Designing a minibinder for a Kineococcus histidine kinase-like protein

An arginine sits at the end of a helix in the target, a histidine kinase-like protein from Kineococcus, offering both a charged tip for hydrogen bonds and a long stem to lean against. Nearby lie the helix's hydrophobic face and the edge of a strand.

Target sequence: MPTVALRFSPLAEHVRTARLVAVAVARRAGFEETQLDEIRIAIGEACARAVLRTRGDALVTMDLTDDDDRLDVVVRDAAAVGGVPHADDEDPLALALMAGMAEDVSVDDSDSSAGAVRMSWSRQQPSASIGDSEPAGP

Starting binder, 68 residues: PPEEGRRFRIRVILKDGEELEYPVPLGEEAPEDAVAYVELSQEYLEKPGVPPEEVIAEFERLIREAQQ

Here is the predicted structure of the unmutated complex.
């Protein structure tokens, strides 16, 4: 089960939501500002790509998993069977931008009706930060 | 019922499988059949540092900010 999941109709306005949600999750997980900028850019590209690839009555999904010292993100699209072709000239640029921002990027396009982009980041050394916040006091 | 197309939902998924929902009415035009929601795990809400009610309030603010 992801730590946080966002699900939305393929509307451009939700890409802004996706960026803000991902940054909030990463910030709370202790990622530094430089990595937050990388996450924001990569998420924006992945979600914008997914919006273009998803049929209007389906949802884009973004699953965020914060485990140990890593943030893993999966962005899924849903093309209709017999729906709009996914290829366009800007797709390689979007994937290259993601690969420049994330430590690992993989694309699963083996199913023409559903694709996934996976990205991940490692936090800087967790033991070097004062990451233990006190719980809310009595 | 209120205009559904500009509503965003915050869902909390508890460890016992129970779901809680916090609607975020946006009050702006959108396609009536548009769907948007965020699911927060109980693990995320229980992370130390921020009370659960403040986590939900933060997501309400982020969602409203994103719509501007």
């Amino acid at each position: 089960m992801p730590t946080v999941a966002l699900r939305f109709s393929p509307l451009a306005e939700h890409v802004r939501t996706a960026r803000l949600v991902a940054v909030a999750v990463a910030r709370r997980a202790g990622f530094e500002e430089t990595q937050l900028d990388e996450i924001r850019i990569a998420i924006g590209e992945a979600c914008a790509r997914a919006v273009l690839r998803t049929r209007g009555d389906a949802l884009v999904t973004m699953d965020l998993t914060d485990d140990d010292d890593r943030l893993d993100v999966v962005v899924r699209d849903a093309a209709a069977v017999g729906g709009v072709p996914h290829a366009d000239d800007e797709d390689p640029l979007a994937l290259a931008l993601m690969a420049g921002m994330a430590e690992d990027v993989s694309v699963d396009d083996s199913d023409s009706s559903a694709g996934a982009v996976r990205m991940s980041w490692s936090r800087q050394q967790p033991s070097a930060s004062i990451g233990d916040s006190e719980p809310a006091g009595p | 019922p209120p205009e559904e197309g500009r509503r965003f939902r915050i869902r909390v998924i508890l460890k016992d499988g129970e779901e809680l929902e916090y609607p975020v009415p946006l009050g702006e035009e959108a396609p009536e059949d548009a769907v948007a929601y965020v699911e927060l795990s109980q693990e995320y809400l229980e992370k130390p540092g921020v009370p659960p009610e403040e986590v939900i309030a933060e997501f309400e603010r982020l969602i409203r900010e994103a719509q501007q």

The binder's third strand pairs with the target from Thr3 to Ser9, its first helix and the following loop meet target Arg28, and its second helix lies along the target helix. All structures and binding changes here come from computer prediction, not measurement. Each trial mutates the reference, meaning the best design so far.

Trial 1 makes p.Phe8Leu and p.Leu40Ile. Binder Phe8, in the first strand, rests on target Leu6 and Thr17; Leu40, in the third, rests on target Val4. What is the binding consequence?

Prediction: Decline. Leu8 has no steady contact and Ile40 only grazes target Thr3, while binder Phe59 picks up target Val4. Hydrophobic character alone seems insufficient when shape changes.

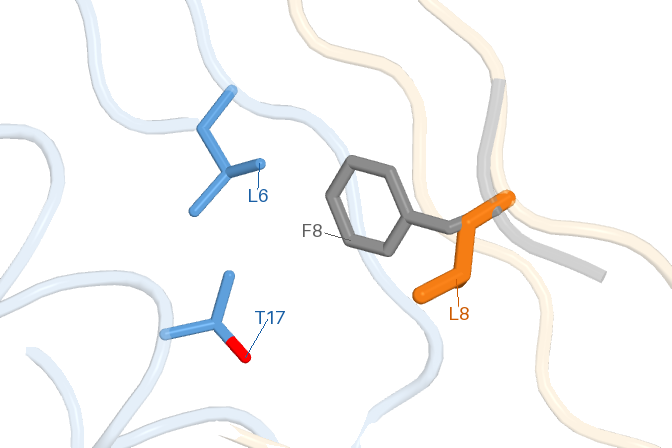
The p.Phe8Leu site, with the old side chain gray, the new one orange, and target Leu6 and Thr17 blue. Here and below, any dashes link polar atoms that lie close in one sampled model; the text follows the consensus of the predictions, so the two can differ.

Trial 2 makes p.Glu39Arg and p.Phe59Gly. Binder Glu39 pairs backbones with target Ala5 and forms a salt bridge with Arg7; Phe59, in the second helix, meets target Val21. Does the variant bind more tightly or more loosely?

Prediction: Far more loosely. Arg39 keeps target Ala5 but loses the bridge, Gly59 scarcely reaches target Val21, and the binder shifts. Charge repulsion and a hydrophobic gap may both contribute.

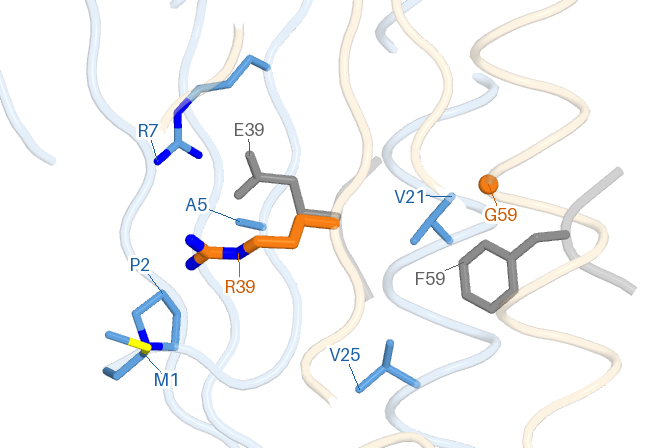
Mutations p.Glu39Arg and p.Phe59Gly with target Ala5, Arg7, Val21 and Val25.

Trial 3 makes p.Phe8Met and p.Leu62Asp. Binder Phe8 touches target Leu6 and Thr17, and second-helix Leu62 covers target Leu20. Would one anticipate weaker binding?

Prediction: Yes, much weaker. Met8 retains only target Thr17, Asp62 skims target Leu20 and Ala24, and binder Lys47 loses its polar bonds to the target. A carboxylate probably suits this oily patch poorly.

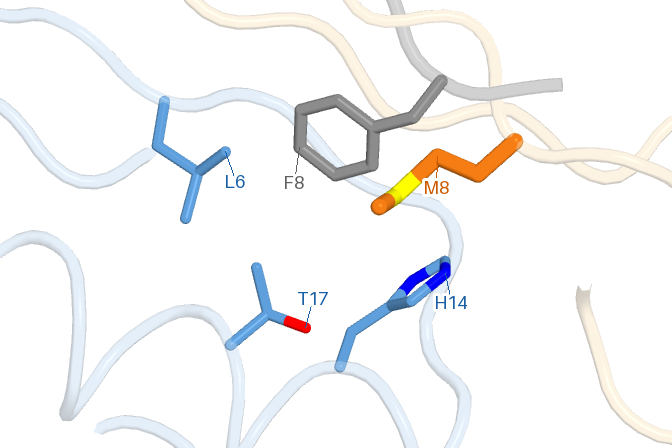
Mutation p.Phe8Met with target Leu6, His14 and Thr17.

Trial 4 makes p.Val38Ile and p.Tyr44His. Binder Val38 brushes the target's strand and Val21. Tyr44, in the first helix, nestles among target Thr3, Val4, Val25 and Arg28, its backbone hydrogen bonding to that arginine. What, briefly, happens to binding?

Prediction: A steep decline. No reliable bound arrangement emerges. Histidine may fill the tyrosine's niche poorly, though Ile38 could share the blame.

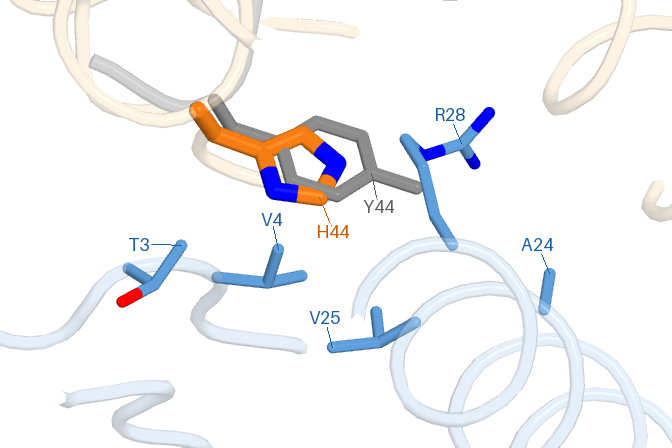
Mutation p.Tyr44His with target Thr3, Val4, Val25 and Arg28.

Trial 5 makes p.Ala36Tyr and p.Gln67Ser. Third-strand Ala36 lightly touches target Arg7, Phe8 and His14; Gln67, ending the second helix, grazes target Arg16 and Thr17. Is binding tighter or looser?

Prediction: Looser. Tyr36 presses on target Phe8 and His14, Ser67 has no lasting contact, and binder Phe8 and Glu65 lose target Thr17 and Leu20, respectively. Bulk at position 36 may wedge the surfaces apart.

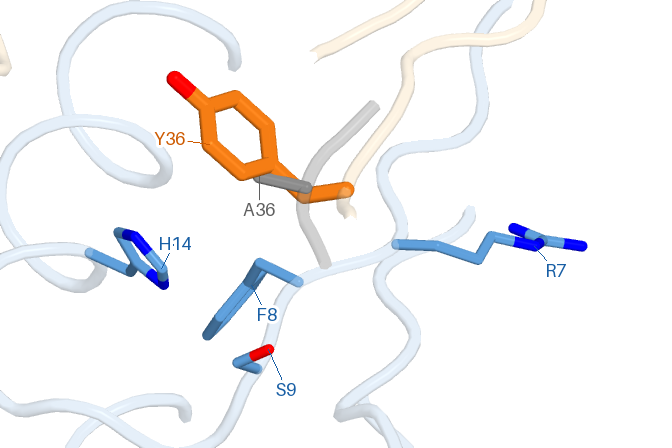
Mutation p.Ala36Tyr with target Arg7, Phe8, Ser9 and His14.

Trial 6 makes p.Phe8Met and p.Glu39Leu, replacing the ring against target Leu6 and Thr17 and the charge facing target Arg7. Should we expect weaker binding?

Prediction: Yes, weaker. Met8 merely brushes target His14 and Thr17. Leu39 pairs with and leans on target Ala5 but leaves Arg7 unattended, which may explain part of the loss.

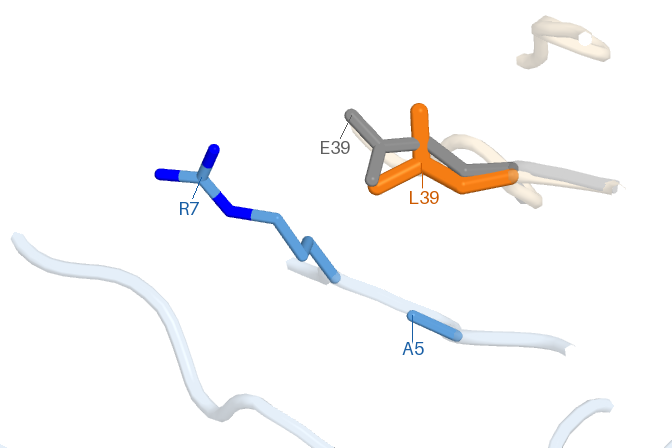
Mutation p.Glu39Leu with target Ala5 and Arg7.

Trial 7 makes p.Glu65Ile and p.Ala66Lys in the second helix. Glu65 lies against target Leu20; Ala66 touches target Arg16 and Thr17, with a backbone hydrogen bond to Arg16. What is the effect on binding, in brief?

Prediction: Essentially none. Ile65 grazes target Glu13 and His14, Lys66 grazes target Arg16, and binder Phe8 loses its packing. Binder Leu62 and Ile63 gain target Val21 and Thr17, respectively, perhaps compensating. The reference stays.

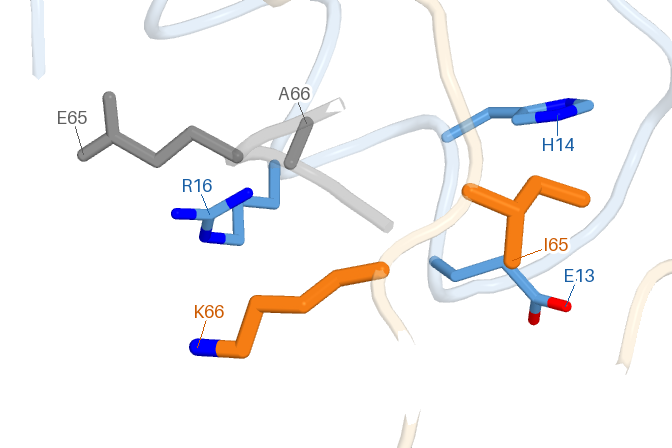
Mutations p.Ala66Lys and p.Glu65Ile with target Glu13, His14 and Arg16, the old binder overlaid on the new pose.

Trial 8 makes p.Lys47Glu and p.Val50Glu in a loop. Lys47 leans on target Arg28, hydrogen bonds to it through the backbone, and forms a salt bridge with target Asp66. Val50 skims the same arginine. Does the grip tighten or loosen?

Prediction: It loosens greatly, and the binder cannot be placed with confidence. Although acids might seem suited to an arginine, Glu47 would give up the bridge and could repel target Asp66.

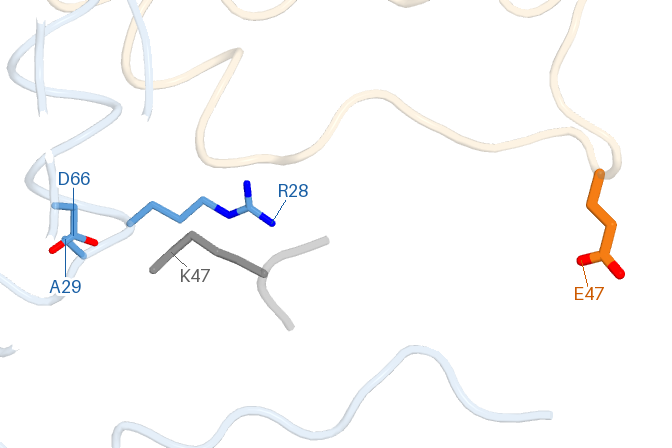
Mutation p.Lys47Glu with target Arg28, Ala29 and Asp66, the variant overlaid on the earlier pose.

Trial 9 makes p.Val50Leu and p.Ala66Gly. Binder Val50 skims target Arg28, while Ala66 hydrogen bonds to target Arg16 and touches it and Thr17. Would one anticipate weaker binding?

Prediction: No, stronger, and both mutations enter the reference. Leu50 still only skims target Arg28, and Gly66 lightly touches target Glu13, Arg16, Thr17 and Leu20. These contacts do not explain the gain.

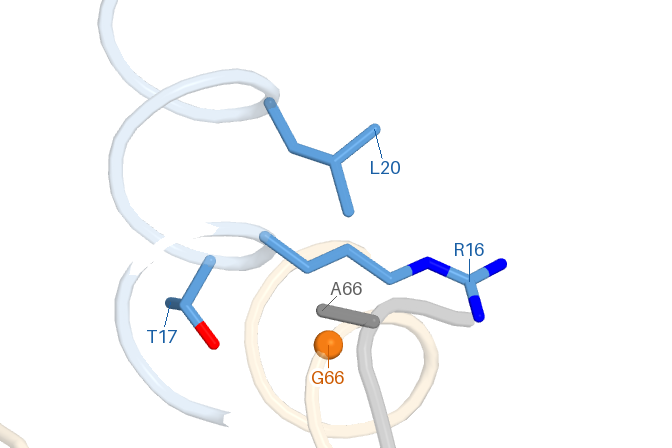
Mutation p.Ala66Gly with target Arg16, Thr17 and Leu20.

Trial 10 makes p.Tyr44Glu and p.Ile63Arg. Binder Tyr44 fills the niche by target Val4, Val25 and Arg28; second-helix Ile63 grazes target Thr17. How would you sum up the effect?

Prediction: A large decline, with no dependable pose. Glutamate probably cannot replace a ring against two valines, though Arg63 may also hurt.

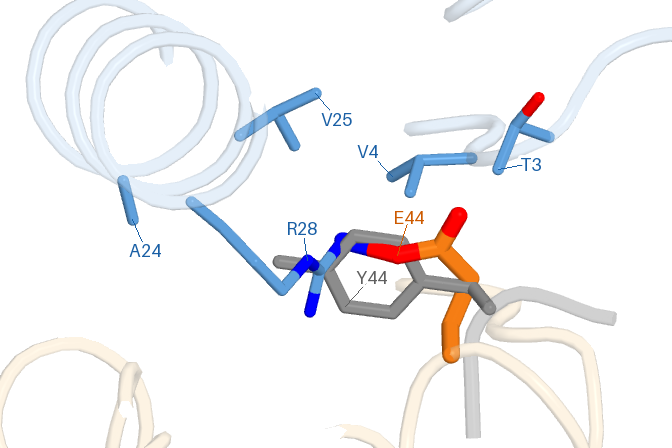
Mutation p.Tyr44Glu with target Thr3, Val4, Val25 and Arg28.

Trial 11 makes p.Glu39Ser and p.Glu65Phe. Binder Glu39 engages target Ala5 and Arg7, and Glu65 rests on target Leu20. Is binding tighter or looser?

Prediction: Looser. Phe65 still covers target Leu20, but Ser39 keeps only its backbone bond to target Ala5. The missing salt bridge is a plausible cause.

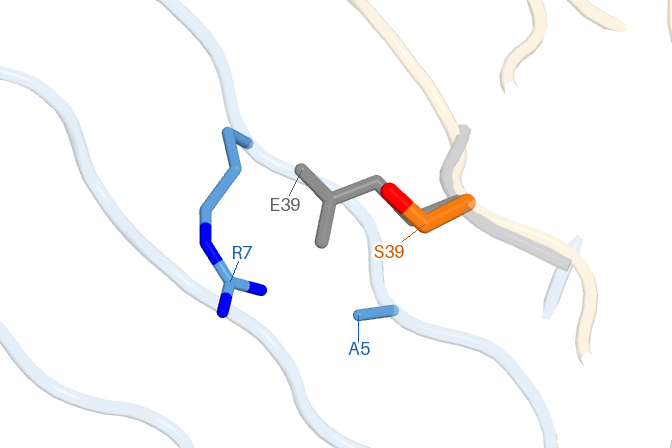
Mutation p.Glu39Ser with target Ala5 and Arg7.

Trial 12 makes p.Tyr37Ile and p.Glu39Tyr in the third strand. Tyr37 pairs backbones with target Arg7 and leans on it and Leu59; Glu39 pairs with target Ala5 and bridges to Arg7. Should we expect weaker binding?

Prediction: No, stronger, and both mutations are carried forward. Ile37 keeps only its backbone pairing, while Tyr39 stays paired and lies across target Ala5 and Arg7. A ring against arginine may substitute for the salt bridge, though neither mutation is tested alone.

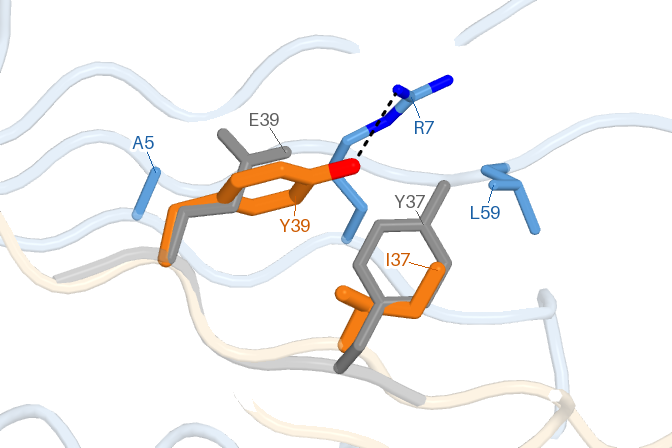
Mutations p.Glu39Tyr and p.Tyr37Ile with target Ala5, Arg7 and Leu59.

Trial 13 makes p.Ala30Ile and p.Ala36Leu. Binder Ala30, in a loop, has no stable contact; Ala36 brushes target Arg7, Phe8 and His14. What, briefly, is the consequence?

Prediction: A sharp decline. Ile30 stays unengaged. Leu36 presses on target Leu6, Phe8, His14 and Thr17, but binder Phe59 loses target Val25 and binder Gln67 loses target His14. As with tyrosine here, bulk appears to buy local contacts at the expense of others.

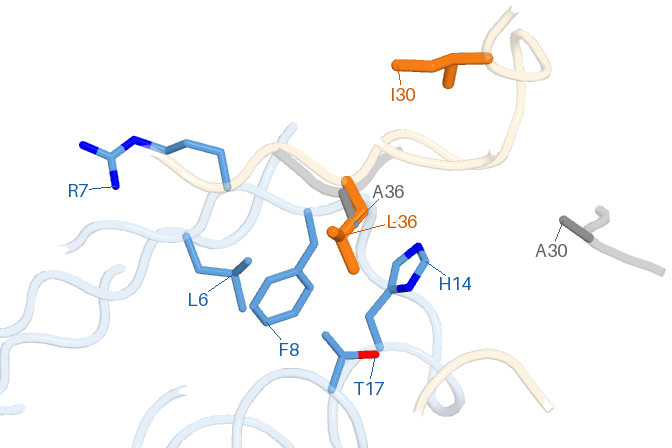
Mutations p.Ala36Leu and p.Ala30Ile with target Leu6, Phe8, His14 and Thr17.

Trial 14 makes p.Gly27Asn and p.Gln67Leu. Binder Gly27, in a loop, has no steady partner; Gln67 hydrogen bonds to target His14 in the reference. Does binding tighten or loosen?

Prediction: Neither; it is about the same, and the reference stays. Asn27 finds no partner and Leu67 just brushes target His14, suggesting that the hydrogen bond is dispensable.

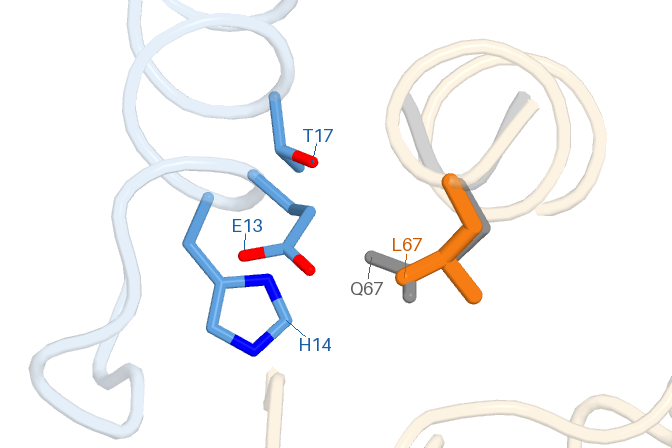
Mutation p.Gln67Leu with target Glu13, His14 and Thr17.

Trial 15 makes p.Asp33Tyr and p.Val35Tyr. Loop residue Asp33 grazes target Ser9 and Leu11. Third-strand Val35 hydrogen bonds through its backbone to target Ser9 and His14 and touches target Leu59. Would one anticipate weaker binding?

Prediction: Yes, weaker. Yet Tyr33 settles on target Leu11 and Tyr35 preserves the valine's interactions, so the contacts leave the loss unexplained.

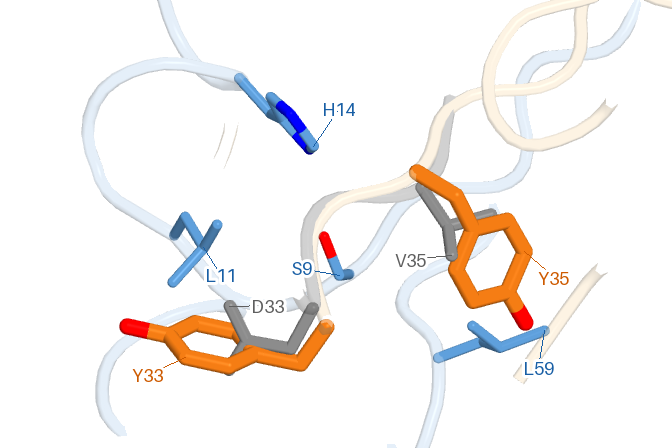
Mutations p.Val35Tyr and p.Asp33Tyr with target Ser9, Leu11, His14 and Leu59.

Trial 16 makes p.Tyr44His and p.Glu58Tyr. Binder Tyr44 sits among target Thr3, Val4, Val25 and Arg28; second-helix Glu58 skims target Ala24. What happens to binding, in short?

Prediction: A severe decline, with no trustworthy pose. Every replacement of Tyr44 ends this way despite different accompanying mutations, which points to the tyrosine as an anchor.

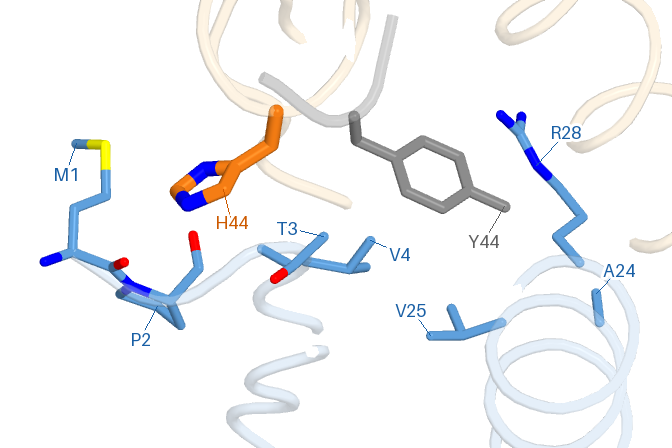
Mutation p.Tyr44His with target Thr3, Val4, Ala24, Val25 and Arg28.

The best design overall comes from trial 12 and carries p.Tyr37Ile, p.Glu39Tyr, p.Val50Leu and p.Ala66Gly. It is predicted to bind far better than the start, with a confidently modelled interface.

Final sequence: PPEEGRRFRIRVILKDGEELEYPVPLGEEAPEDAVAIVYLSQEYLEKPGLPPEEVIAEFERLIREGQQ

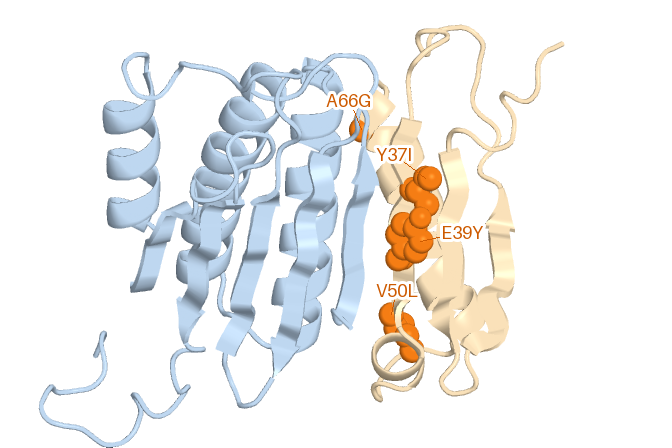
The final complex, target pale blue and binder pale orange, with side chains that differ from the start as orange spheres.

For this target, the predictions favor a strand whose positions 35, 37, 39 and 41 pair with the backbone of target Ser9, Arg7, Ala5 and Thr3. Binder position 39 fares best when it also engages target Arg7, through glutamate or, better, tyrosine accompanied by Ile37. Around target Arg28 they favor binder Tyr44 and a positive Lys47 that reaches target Asp66. Hydrophobic side chains at binder positions 40, 59 and 62 cover target Val4, Val21, Val25 and Leu20, and binder Leu50 and Gly66 are favored as a pair.

The predictions discourage replacing binder Tyr44 or Phe8, enlarging Ala36, stripping the ring from position 59, and placing acids at 47, 50 or 62. Because mutations come in pairs, each single-position preference remains an inference, and extra contacts alone do not ensure better predicted binding.